Engineer: The target is the SDR family NAD(P)-dependent oxidoreductase from Nocardia fluminea, possibly a single domain of it.
Target sequence: MNRMQHTVALVTGAAGGMGRAHCRRLAEEGADIIALDIEAAAAELAETSREVESLGRQCITGIADVRDQASLDVAVADGVAALGRLDVIVANAGIYTDLGLSWELSDQAWQRTIDINLTGMWHTVRAAVPALSDGGSVVIVSSTNGIVGGGAAAPHTARHPARVGGAPPPAPPGLRFRQP
Starting binder, 64 residues: QKLIVYMGARVLRDDKGNRVLLAKVTVKTDKGVKYFYYYIVIKDDEADIRRISEEEYEEILKRH

The predicted pose of the binder on its target:
């Protein structure tokens, strides 16, 4: 790849797991990366950055909690200023669901699952879409096993507070779901 | 059972100049794959989410 195919991708939750894998994959395809995660993951985020740079691409890291709109706005703006554009948004942080109980759900139930995930990602979309190039892309990645399947009693689950048995949180201001 | 949901969206503009996310949501289960399509209009700090058919999605995508 050379700079004539250059794209810039924002990845939230970039420090580890699926977020790091997204950064690597996008960099392999020629993208420079704005990689965001929380302060507690700063060391892992630096590892993601080194991996992107080893592939010949730029990586601008930022500390932001996707639940804090102001920190996210600043981190996104700083990355866009450094890299000059934004073409892809990968919203990876903060996904959860309790709909893993039935795999034969109706289309309406799947629509509700999608609505919950969009609600959880709205801060990222709101921060980044104004900077996104026309023709750009948004990718949201979710697993409905946000509560660890069958392993809710595992000690590691207690260290990552998941929503337990609850309805999804109310939609934040600015999201409205319309029927077809 | 494992369930994976991901959404890919292209950014367009409508006739009024609003940013639009033309979205395809893929749901992968151990029983198969389902697709859902959305037309999401972003106005200032709000988003209006409308479910659309595959046919409408493809028609809009072809125009852009």
């Amino acid at each position: 790849m050379n700079r004539m195919q250059h794209t810039v991708a924002l990845v939230t939750g970039a420090a580890g797991g699926m977020g790091r894998a997204h950064c690597r994959r996008l960099a392999e395809e020629g993208a420079d990366i704005i990689a965001l995660d929380i302060e507690a993951a700063a060391a892992e985020l630096a590892e993601t950055s080194r991996e992107v740079e080893s592939l010949g691409r730029q990586c601008i890291t930022g500390i932001a909690d996707v639940r804090d709109q102001a920190s996210l706005d600043v981190a996104v703006a700083d990355g866009v200023a450094a890299l000059g554009r934004l073409d892809v948004i990968v919203a990876n942080a903060g996904i959860y669901t309790d709909l893993g109980l039935s795999w034969e759900l109706s289309d309406q139930a799947w629509q509700r699952t999608i609505d919950i995930n969009l609600t959880g990602m709205w801060h990222t979309v709101r921060a980044a879409v104004p900077a996104l190039s026309d023709g750009g892309s948004v990718v949201i990645v979710s697993s409905t096993n946000g509560i660890v399947g069958g392993g809710a009693a595992a000690p590691h689950t207690a260290r990552h507070p998941a929503r337990v048995g609850g309805a999804p949180p109310p939609a934040p201001p600015g999201l409205r779901f319309r029927q077809p | 059972q494992k369930l994976i949901v991901y959404m890919g969206a292209r950014v367009l503009r409508d006739d009024k100049g609003n940013r639009v996310l033309l979205a395809k949501v893929t749901v992968k289960t151990d029983k198969g794959v389902k697709y859902f399509y959305y037309y999401i209009v972003i106005k200032d700090d709000e988003a209006d989410i409308r479910r659309i058919s595959e046919e409408e999605y493809e028609e809009i995508l072809k125009r852009h």
Every structure and every verdict on binding here comes from a prediction model's view of the interface; nothing has been measured in a lab. Trial 1 makes three edits to the starting binder: A9L and R10F in strand 1, and K34N in strand 3. Are they harmful or helpful?

Analyst: Harmful, apparently; the prediction is worse, so the starting binder remains the current lead. The model can't settle on how either version sits against the target, so no contacts explain the drop. In general terms, R10F and K34N each remove a positive charge, while A9L only adds greasy bulk.

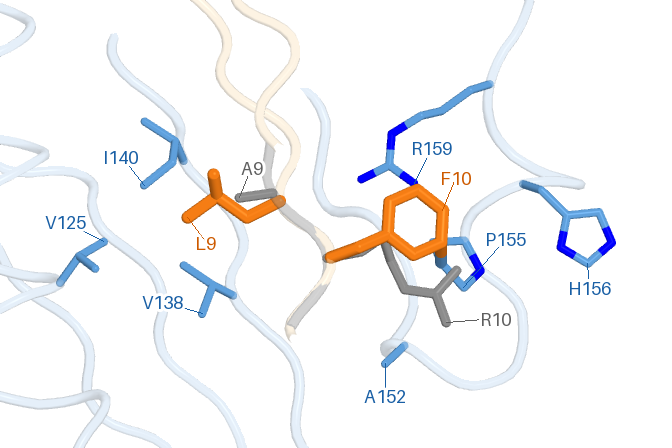
R10F and A9L near target residues V138, I140 and H156, with the old side chains gray, the new ones orange and the target's residues blue. Dashes in these pictures mark polar contacts in a single prediction; the text goes by what most predictions agree on, which may be fewer bonds.

Engineer: Trial 2 goes back to the starting binder, with Y6F and A9M in strand 1 and L21I in strand 2. Does this reduce binding to the target?

Analyst: Yes, the model expects it to reduce it, and the current lead stays. There is still no reliable placement to read. Y6F removes a hydroxyl, A9M lengthens a small side chain, and L21I merely reshapes a greasy one. Which of them costs the most is unknown.

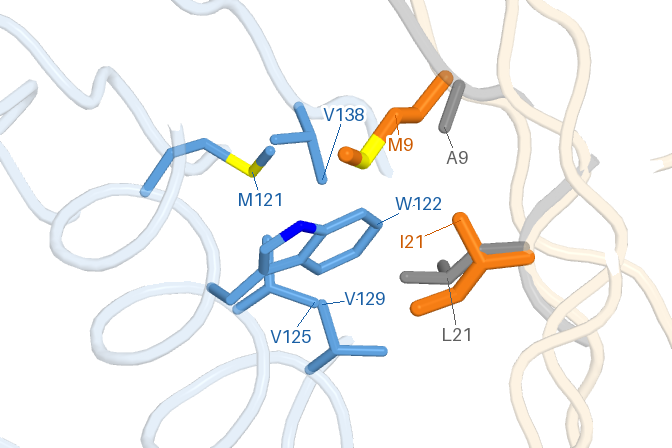
A9M and L21I near target residues M121, W122, V125, V129 and V138, with the old binder laid onto the new pose.

Engineer: Trial 3 tries A9W in strand 1 with D45E in the loop before strand 4. Is the variant likely to gain or lose affinity for the target?

Analyst: Likely to lose affinity, by the prediction, so the starting binder is kept. D45E preserves the negative charge and adds length, whereas A9W swaps one of the smallest side chains for the largest. That makes A9W the more drastic edit, but without a dependable pose the blame can't be assigned.

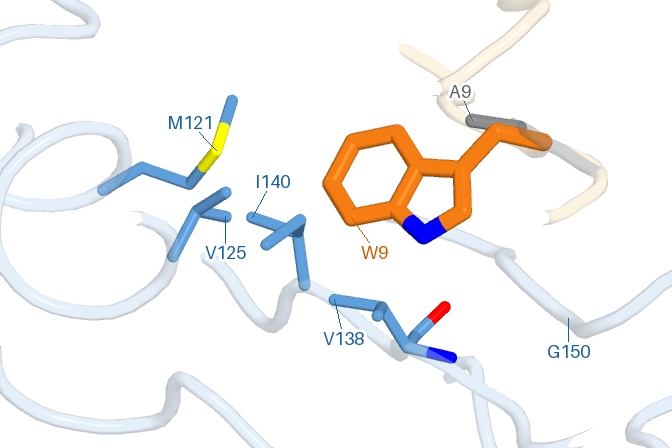
A9W near target residues M121, V125, V138, I140 and G150, with the old binder laid onto the new pose.

Engineer: Trial 4 combines R10E in strand 1 with A47G and R51V in strand 4. Does that make a better or a worse binder?

Analyst: A worse binder, as predicted, and the current lead is unchanged. R10E reverses a charge, R51V removes one, and A47G takes away a methyl group and makes the chain more flexible. Again the model offers no trustworthy contacts to connect any of this to the target.

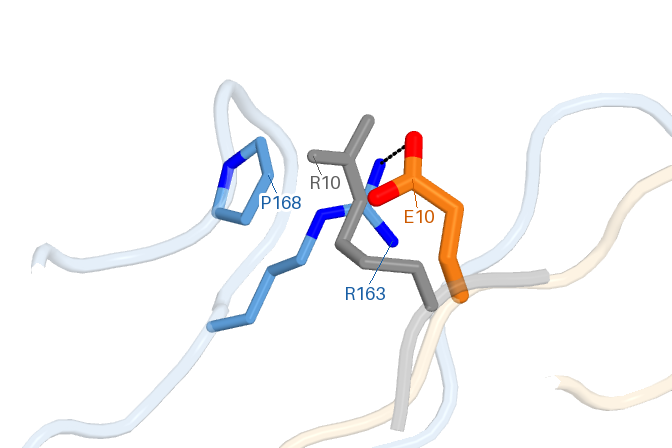
R10E near target residues R163 and P168, with the old binder laid onto the new pose.

Engineer: Trial 5 has F36M in strand 3 and A47V in strand 4. Up, down or flat for binding?

Analyst: Down, in the prediction; the starting binder still leads. F36M gives up an aromatic ring for a flexible chain, and A47V adds a little branched bulk. Neither version is placed with confidence, so the contacts leave the loss unexplained.

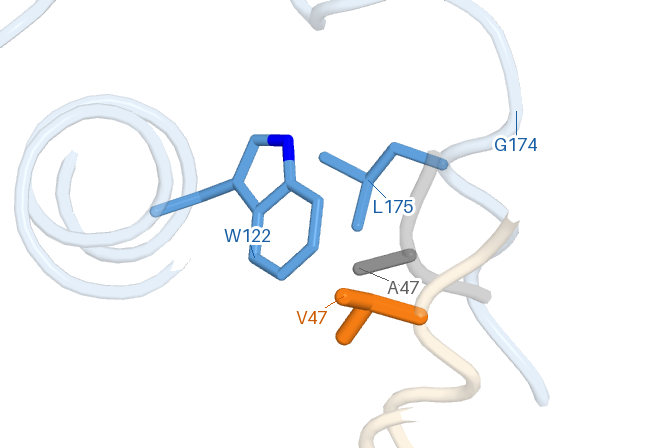
A47V near target residues W122, G174 and L175.

Engineer: Trial 6 pairs L3I in strand 1 with Y38R in strand 3. Harmful or helpful?

Analyst: Helpful, apparently; predicted binding improves, and this pair becomes the current lead. The model now places the binder confidently. I3 sits against the target's L101, S102, W110 and T144, and its backbone hydrogen-bonds with T144. R38 forms a salt bridge with D115, hydrogen-bonds to Q111 and its backbone, and rests on L118. A plausible reason is charge: arginine can pair with D115 as the original tyrosine could not. L3I arrived alongside it, though, so neither edit can claim the gain.

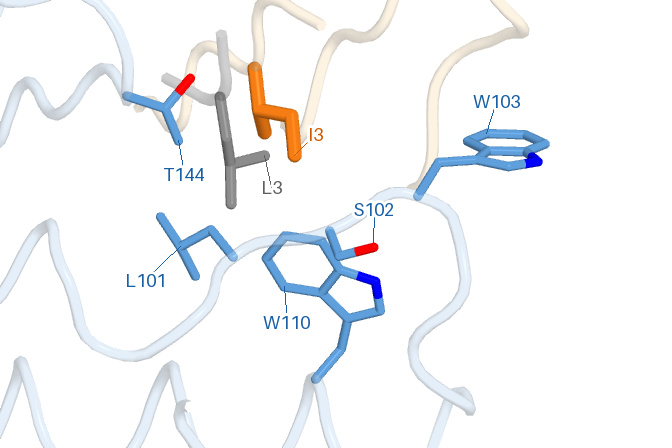
L3I near target residues L101, S102, W103, W110 and T144.

Engineer: Trial 7 edits that lead at four places: Y6K and R13E in strand 1, L21F in strand 2, and K31D in the loop before strand 3. Does it reduce binding?

Analyst: Yes, it reduces it greatly in the prediction, so the lead is kept. Before the edits, Y6 lies on the target's V139 and V141, R13 forms a salt bridge with D134, L21 covers V138, and K31 rests on W103. Afterwards the confident placement is gone. R13E probably hurts, since it would set a negative charge facing D134, but four edits came together and their shares can't be separated.

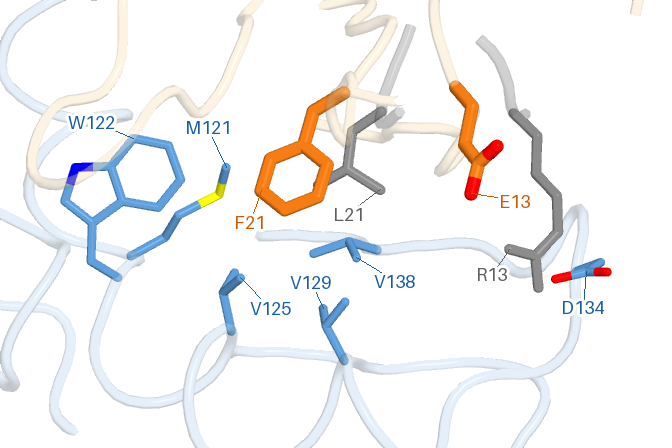
L21F and R13E near target residues W122, V129, D134 and V138.

Engineer: Trial 8 puts R38E in strand 3 and I49Y in strand 4. Is it likely to gain or lose affinity?

Analyst: Likely to lose affinity, according to the model; the current lead holds. R38 had its salt bridge with D115 and hydrogen bonds at Q111. I49 lay on the target's L118 and F177 while its backbone paired with R176 and R178. None of this is reliably placed in the variant. The likeliest cause is glutamate's negative charge near D115, though I49Y may share the blame.

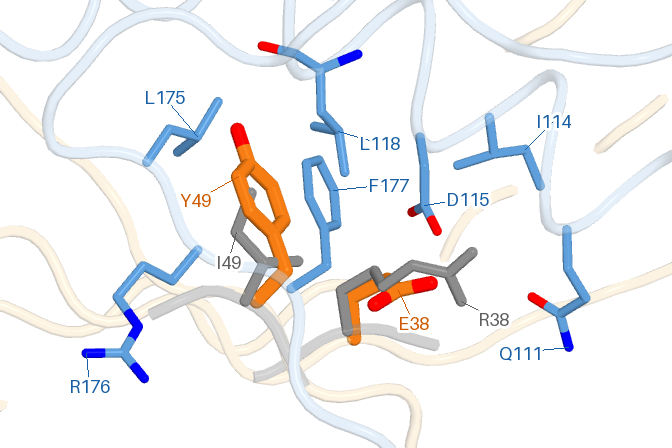
I49Y and R38E near target residues Q111, D115, L118, R176 and F177, with the variant laid onto the earlier design's pose.

Engineer: Trial 9 has V27W in strand 2 and D45Y in the loop before strand 4. Better binder or worse?

Analyst: Worse, by the prediction, and the lead stays put. That is instructive, because W27 touches more of the target: V27 met only W110, while W27 also reaches L101, T113 and I114. Y45 stays against R126, as D45 did. Elsewhere, K34 loses its salt bridge with D107 and R19 its hydrogen bond to the backbone of S133. Perhaps the bulk of tryptophan disturbs its surroundings, so that local gains don't pay for distant losses.

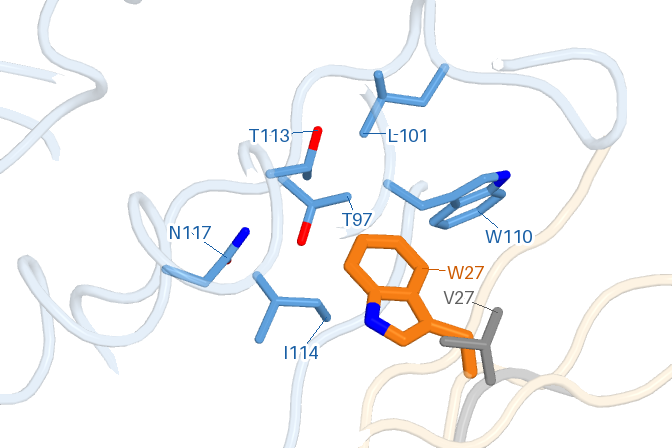
V27W near target residues L101, W110, T113 and I114.

Engineer: Trial 10 makes G8V and V11L, both in strand 1. Up, down or flat?

Analyst: Up, and by a large margin in the prediction; both edits carry forward in a new lead. L11 keeps V11's contact with the target's L132, and its backbone now pairs with G135 as well as G136. V8 grazes V138 only lightly, just as G8 did. V5 gains contact with W110, while Y6 loses V139. These changes look modest beside the size of the gain. Valine is stiffer than glycine and suits a strand, which may help, but the two edits weren't tested apart.

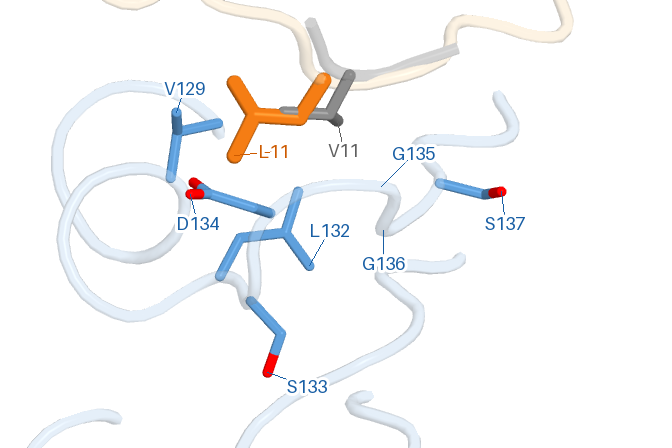
V11L near target residues L132, G135 and G136.

Engineer: Trial 11 tries R19K in strand 2, K34R in strand 3 and I49V in strand 4. Harmful or helpful?

Analyst: Neither, apparently; predicted binding is about the same, so the edits are not carried forward. Each is a conservative swap, and the contacts agree. K19 still hydrogen-bonds to the target's backbone at P130, and adds V129. R34 keeps the salt bridge with D107 and adds a hydrogen bond to the backbone of L105. V49 retains F177 and the backbone pairing with R176 and R178.

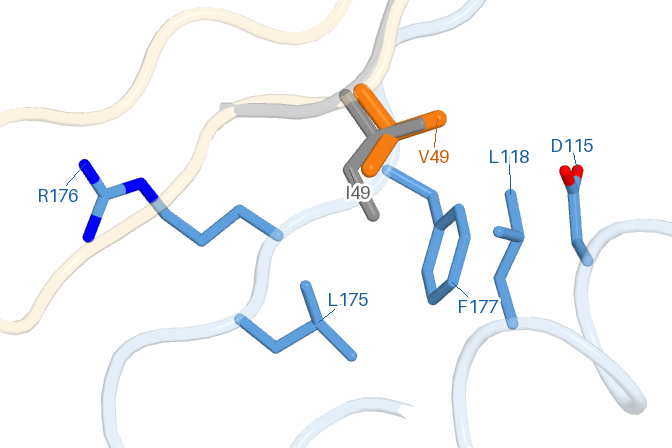
I49V near target residues D115, L118, L175, R176 and F177.

Engineer: Trial 12 has K2G near the start of the chain, R38A in strand 3, and E46I and A47G in strand 4. Does it reduce binding?

Analyst: Yes, the model expects it to reduce it; the lead is unchanged. A38 touches nothing on the target, so the salt bridge with D115 and the hydrogen bonds at Q111 vanish. G47 loses firm contact with W122 and its backbone pairing with G174 and R176. I46 leaves G174, and G2 touches less than K2 did. Losing the charge at 38 is a likely contributor, but not an isolated one.

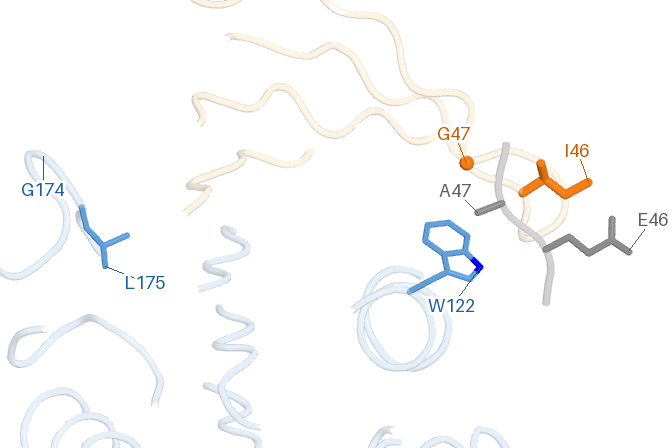
A47G and E46I near target residues W122, G174 and L175.

Engineer: Trial 13 is G32E in the loop before strand 3, with K34R in that strand. Likely to gain or lose affinity?

Analyst: Likely neither; predicted affinity holds, and the lead stays as it was. E32 points at nothing on the target, as G32 did. R34 again keeps D107 and adds the backbone of L105. Arginine and lysine share a positive charge, which probably explains why the swap is tolerated.

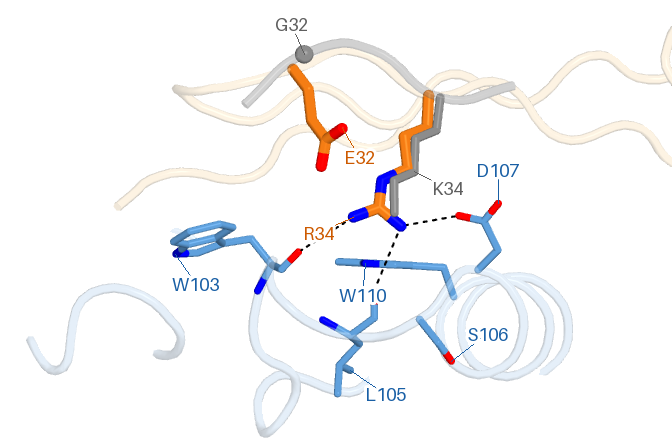
K34R and G32E near target residues W103, L105, D107 and W110.

Engineer: Trial 14 combines Y6I in strand 1, K34R in strand 3, D45G in the loop before strand 4, and I49V in strand 4. Better or worse?

Analyst: A better binder, as predicted, and all four edits carry forward. R34 holds D107, reaches the backbone of L105 and now touches W110. G45's backbone hydrogen-bonds to R126, where D45 made only light contact. V49 keeps its backbone pairing and F177 and adds L118. I6, however, has a looser hold on V141 than Y6 had. K34R and I49V each featured in earlier trials that came out level, so Y6I or D45G may matter more, but that remains a guess.

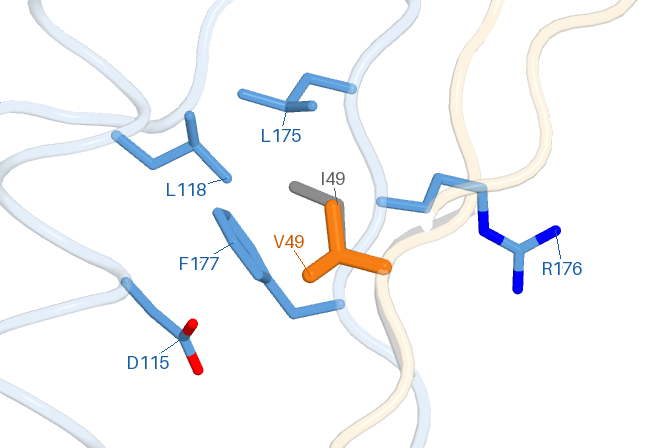
I49V near target residues D115, L118, L175, R176 and F177.

Engineer: Trial 15 makes V5S and L12I in strand 1, plus G32E in the loop before strand 3. Up, down or flat?

Analyst: Up, in the prediction, and the three edits join the current lead. The contacts don't explain why. S5 keeps the backbone pairing with the target's S142 but gives up V5's contact with I95, which I3 loses too. Positions 12 and 32 touch nothing on the target before or after.

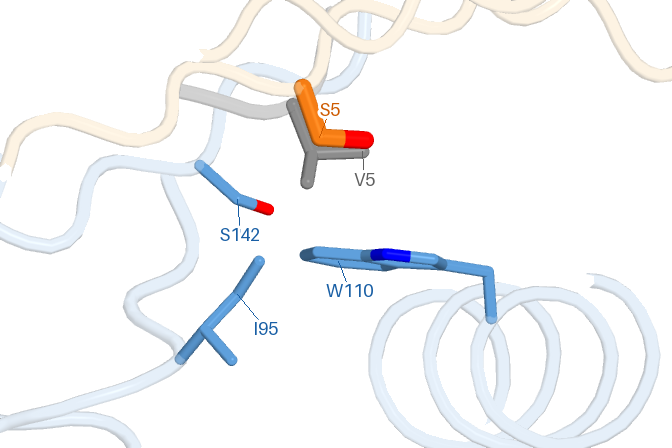
V5S near target residues I95, W110 and S142.

Engineer: Trial 16 is I3G in strand 1 with L21P in strand 2. Harmful or helpful?

Analyst: Harmful, apparently, and severely so in the prediction; the lead is kept. I3 had rested on W110 and T144, with backbone hydrogen bonds to T144, and L21 had covered V138. The variant has no dependable placement at all. Glycine has no side chain to offer W110, and proline tends to break strands, so either could be responsible.

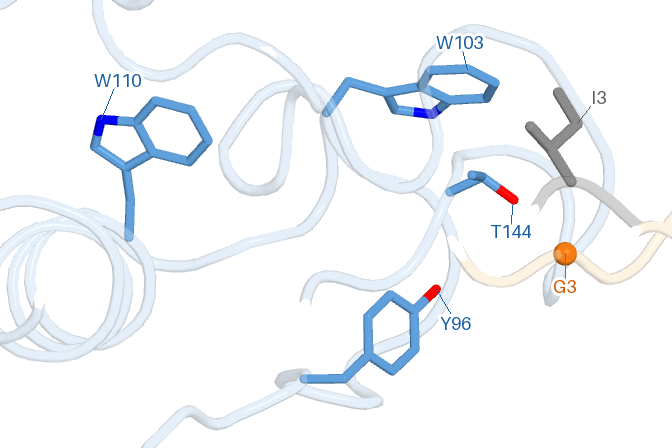
I3G near target residues Y96, W103, W110 and T144.

Engineer: Trial 17 has I40S in strand 3 and A47K in strand 4. Does it reduce binding?

Analyst: Yes, the model predicts a large reduction, and the lead stands. K47 still touches W122 but loses A47's backbone pairing with G174 and R176. S40 no longer meets L118, which I40 had brushed. The whole binder shifts: L21 leaves V138, and R38 loses a hydrogen bond to Q111. A long, charged side chain probably fits poorly at 47, though I40S may contribute.

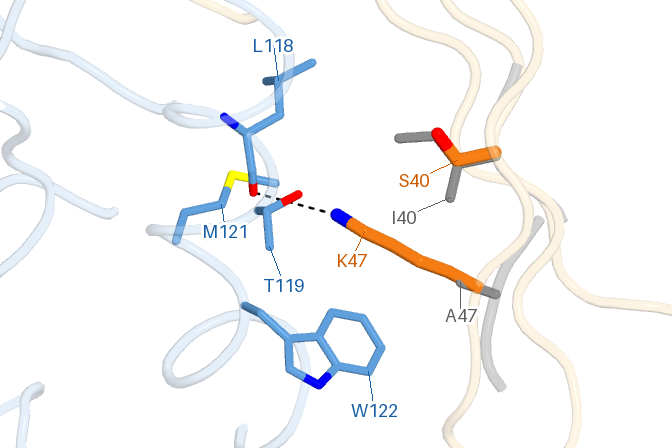
A47K and I40S near target residues L118, T119, M121 and W122, with the old binder laid onto the new pose.

Engineer: Which design stands at the end?

Analyst: The one from trial 15, predicted to bind far better than the starting binder, with a confidently modelled interface.
Final design: QKIISIMVARLIRDDKGNRVLLAKVTVKTDKEVRYFYRYIVIKDGEADVRRISEEEYEEILKRH

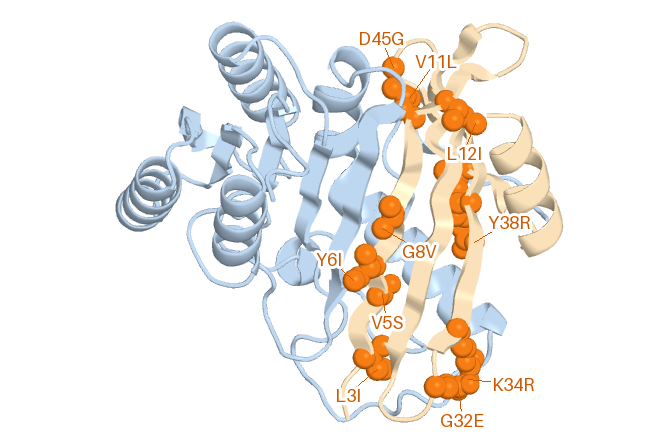
The whole final complex, with the target pale blue, the binder pale orange, and the side chains that differ from the start shown as orange spheres.

Engineer: So what does this target want from a binder?

Analyst: The predictions favor two strands that pair with the target along their backbones. In strand 1, positions 3, 5, 7, 9 and 11 line up with the target's G135 to T144; in strand 4, positions 47 and 49 line up with G174 to R178. Isoleucine at 3 and leucine at 11 suit the first strand, and serine is accepted at 5. At 47, alanine is favored: glycine, valine and lysine all appear in losing trials. Valine works at 49.

Between these strands, the predictions favor greasy side chains over the target's greasy patches: L21 on V138, V27 on W110, and F36 on W110 and I114. Larger isn't automatically better, as V27W suggests.

Charge should complement the target. Arginine fits at 13 facing D134, at 34 facing D107, and at 38 facing D115, while D48 faces R176 and R178. Lysine at 34 does nearly as well as arginine.

What to avoid, on these predictions, is negative charge at 13 or 38, loss of the charge at 38, glycine at 3, and proline at 21. Each of those edits was tried only in company, so they are strong suspicions, not isolated effects.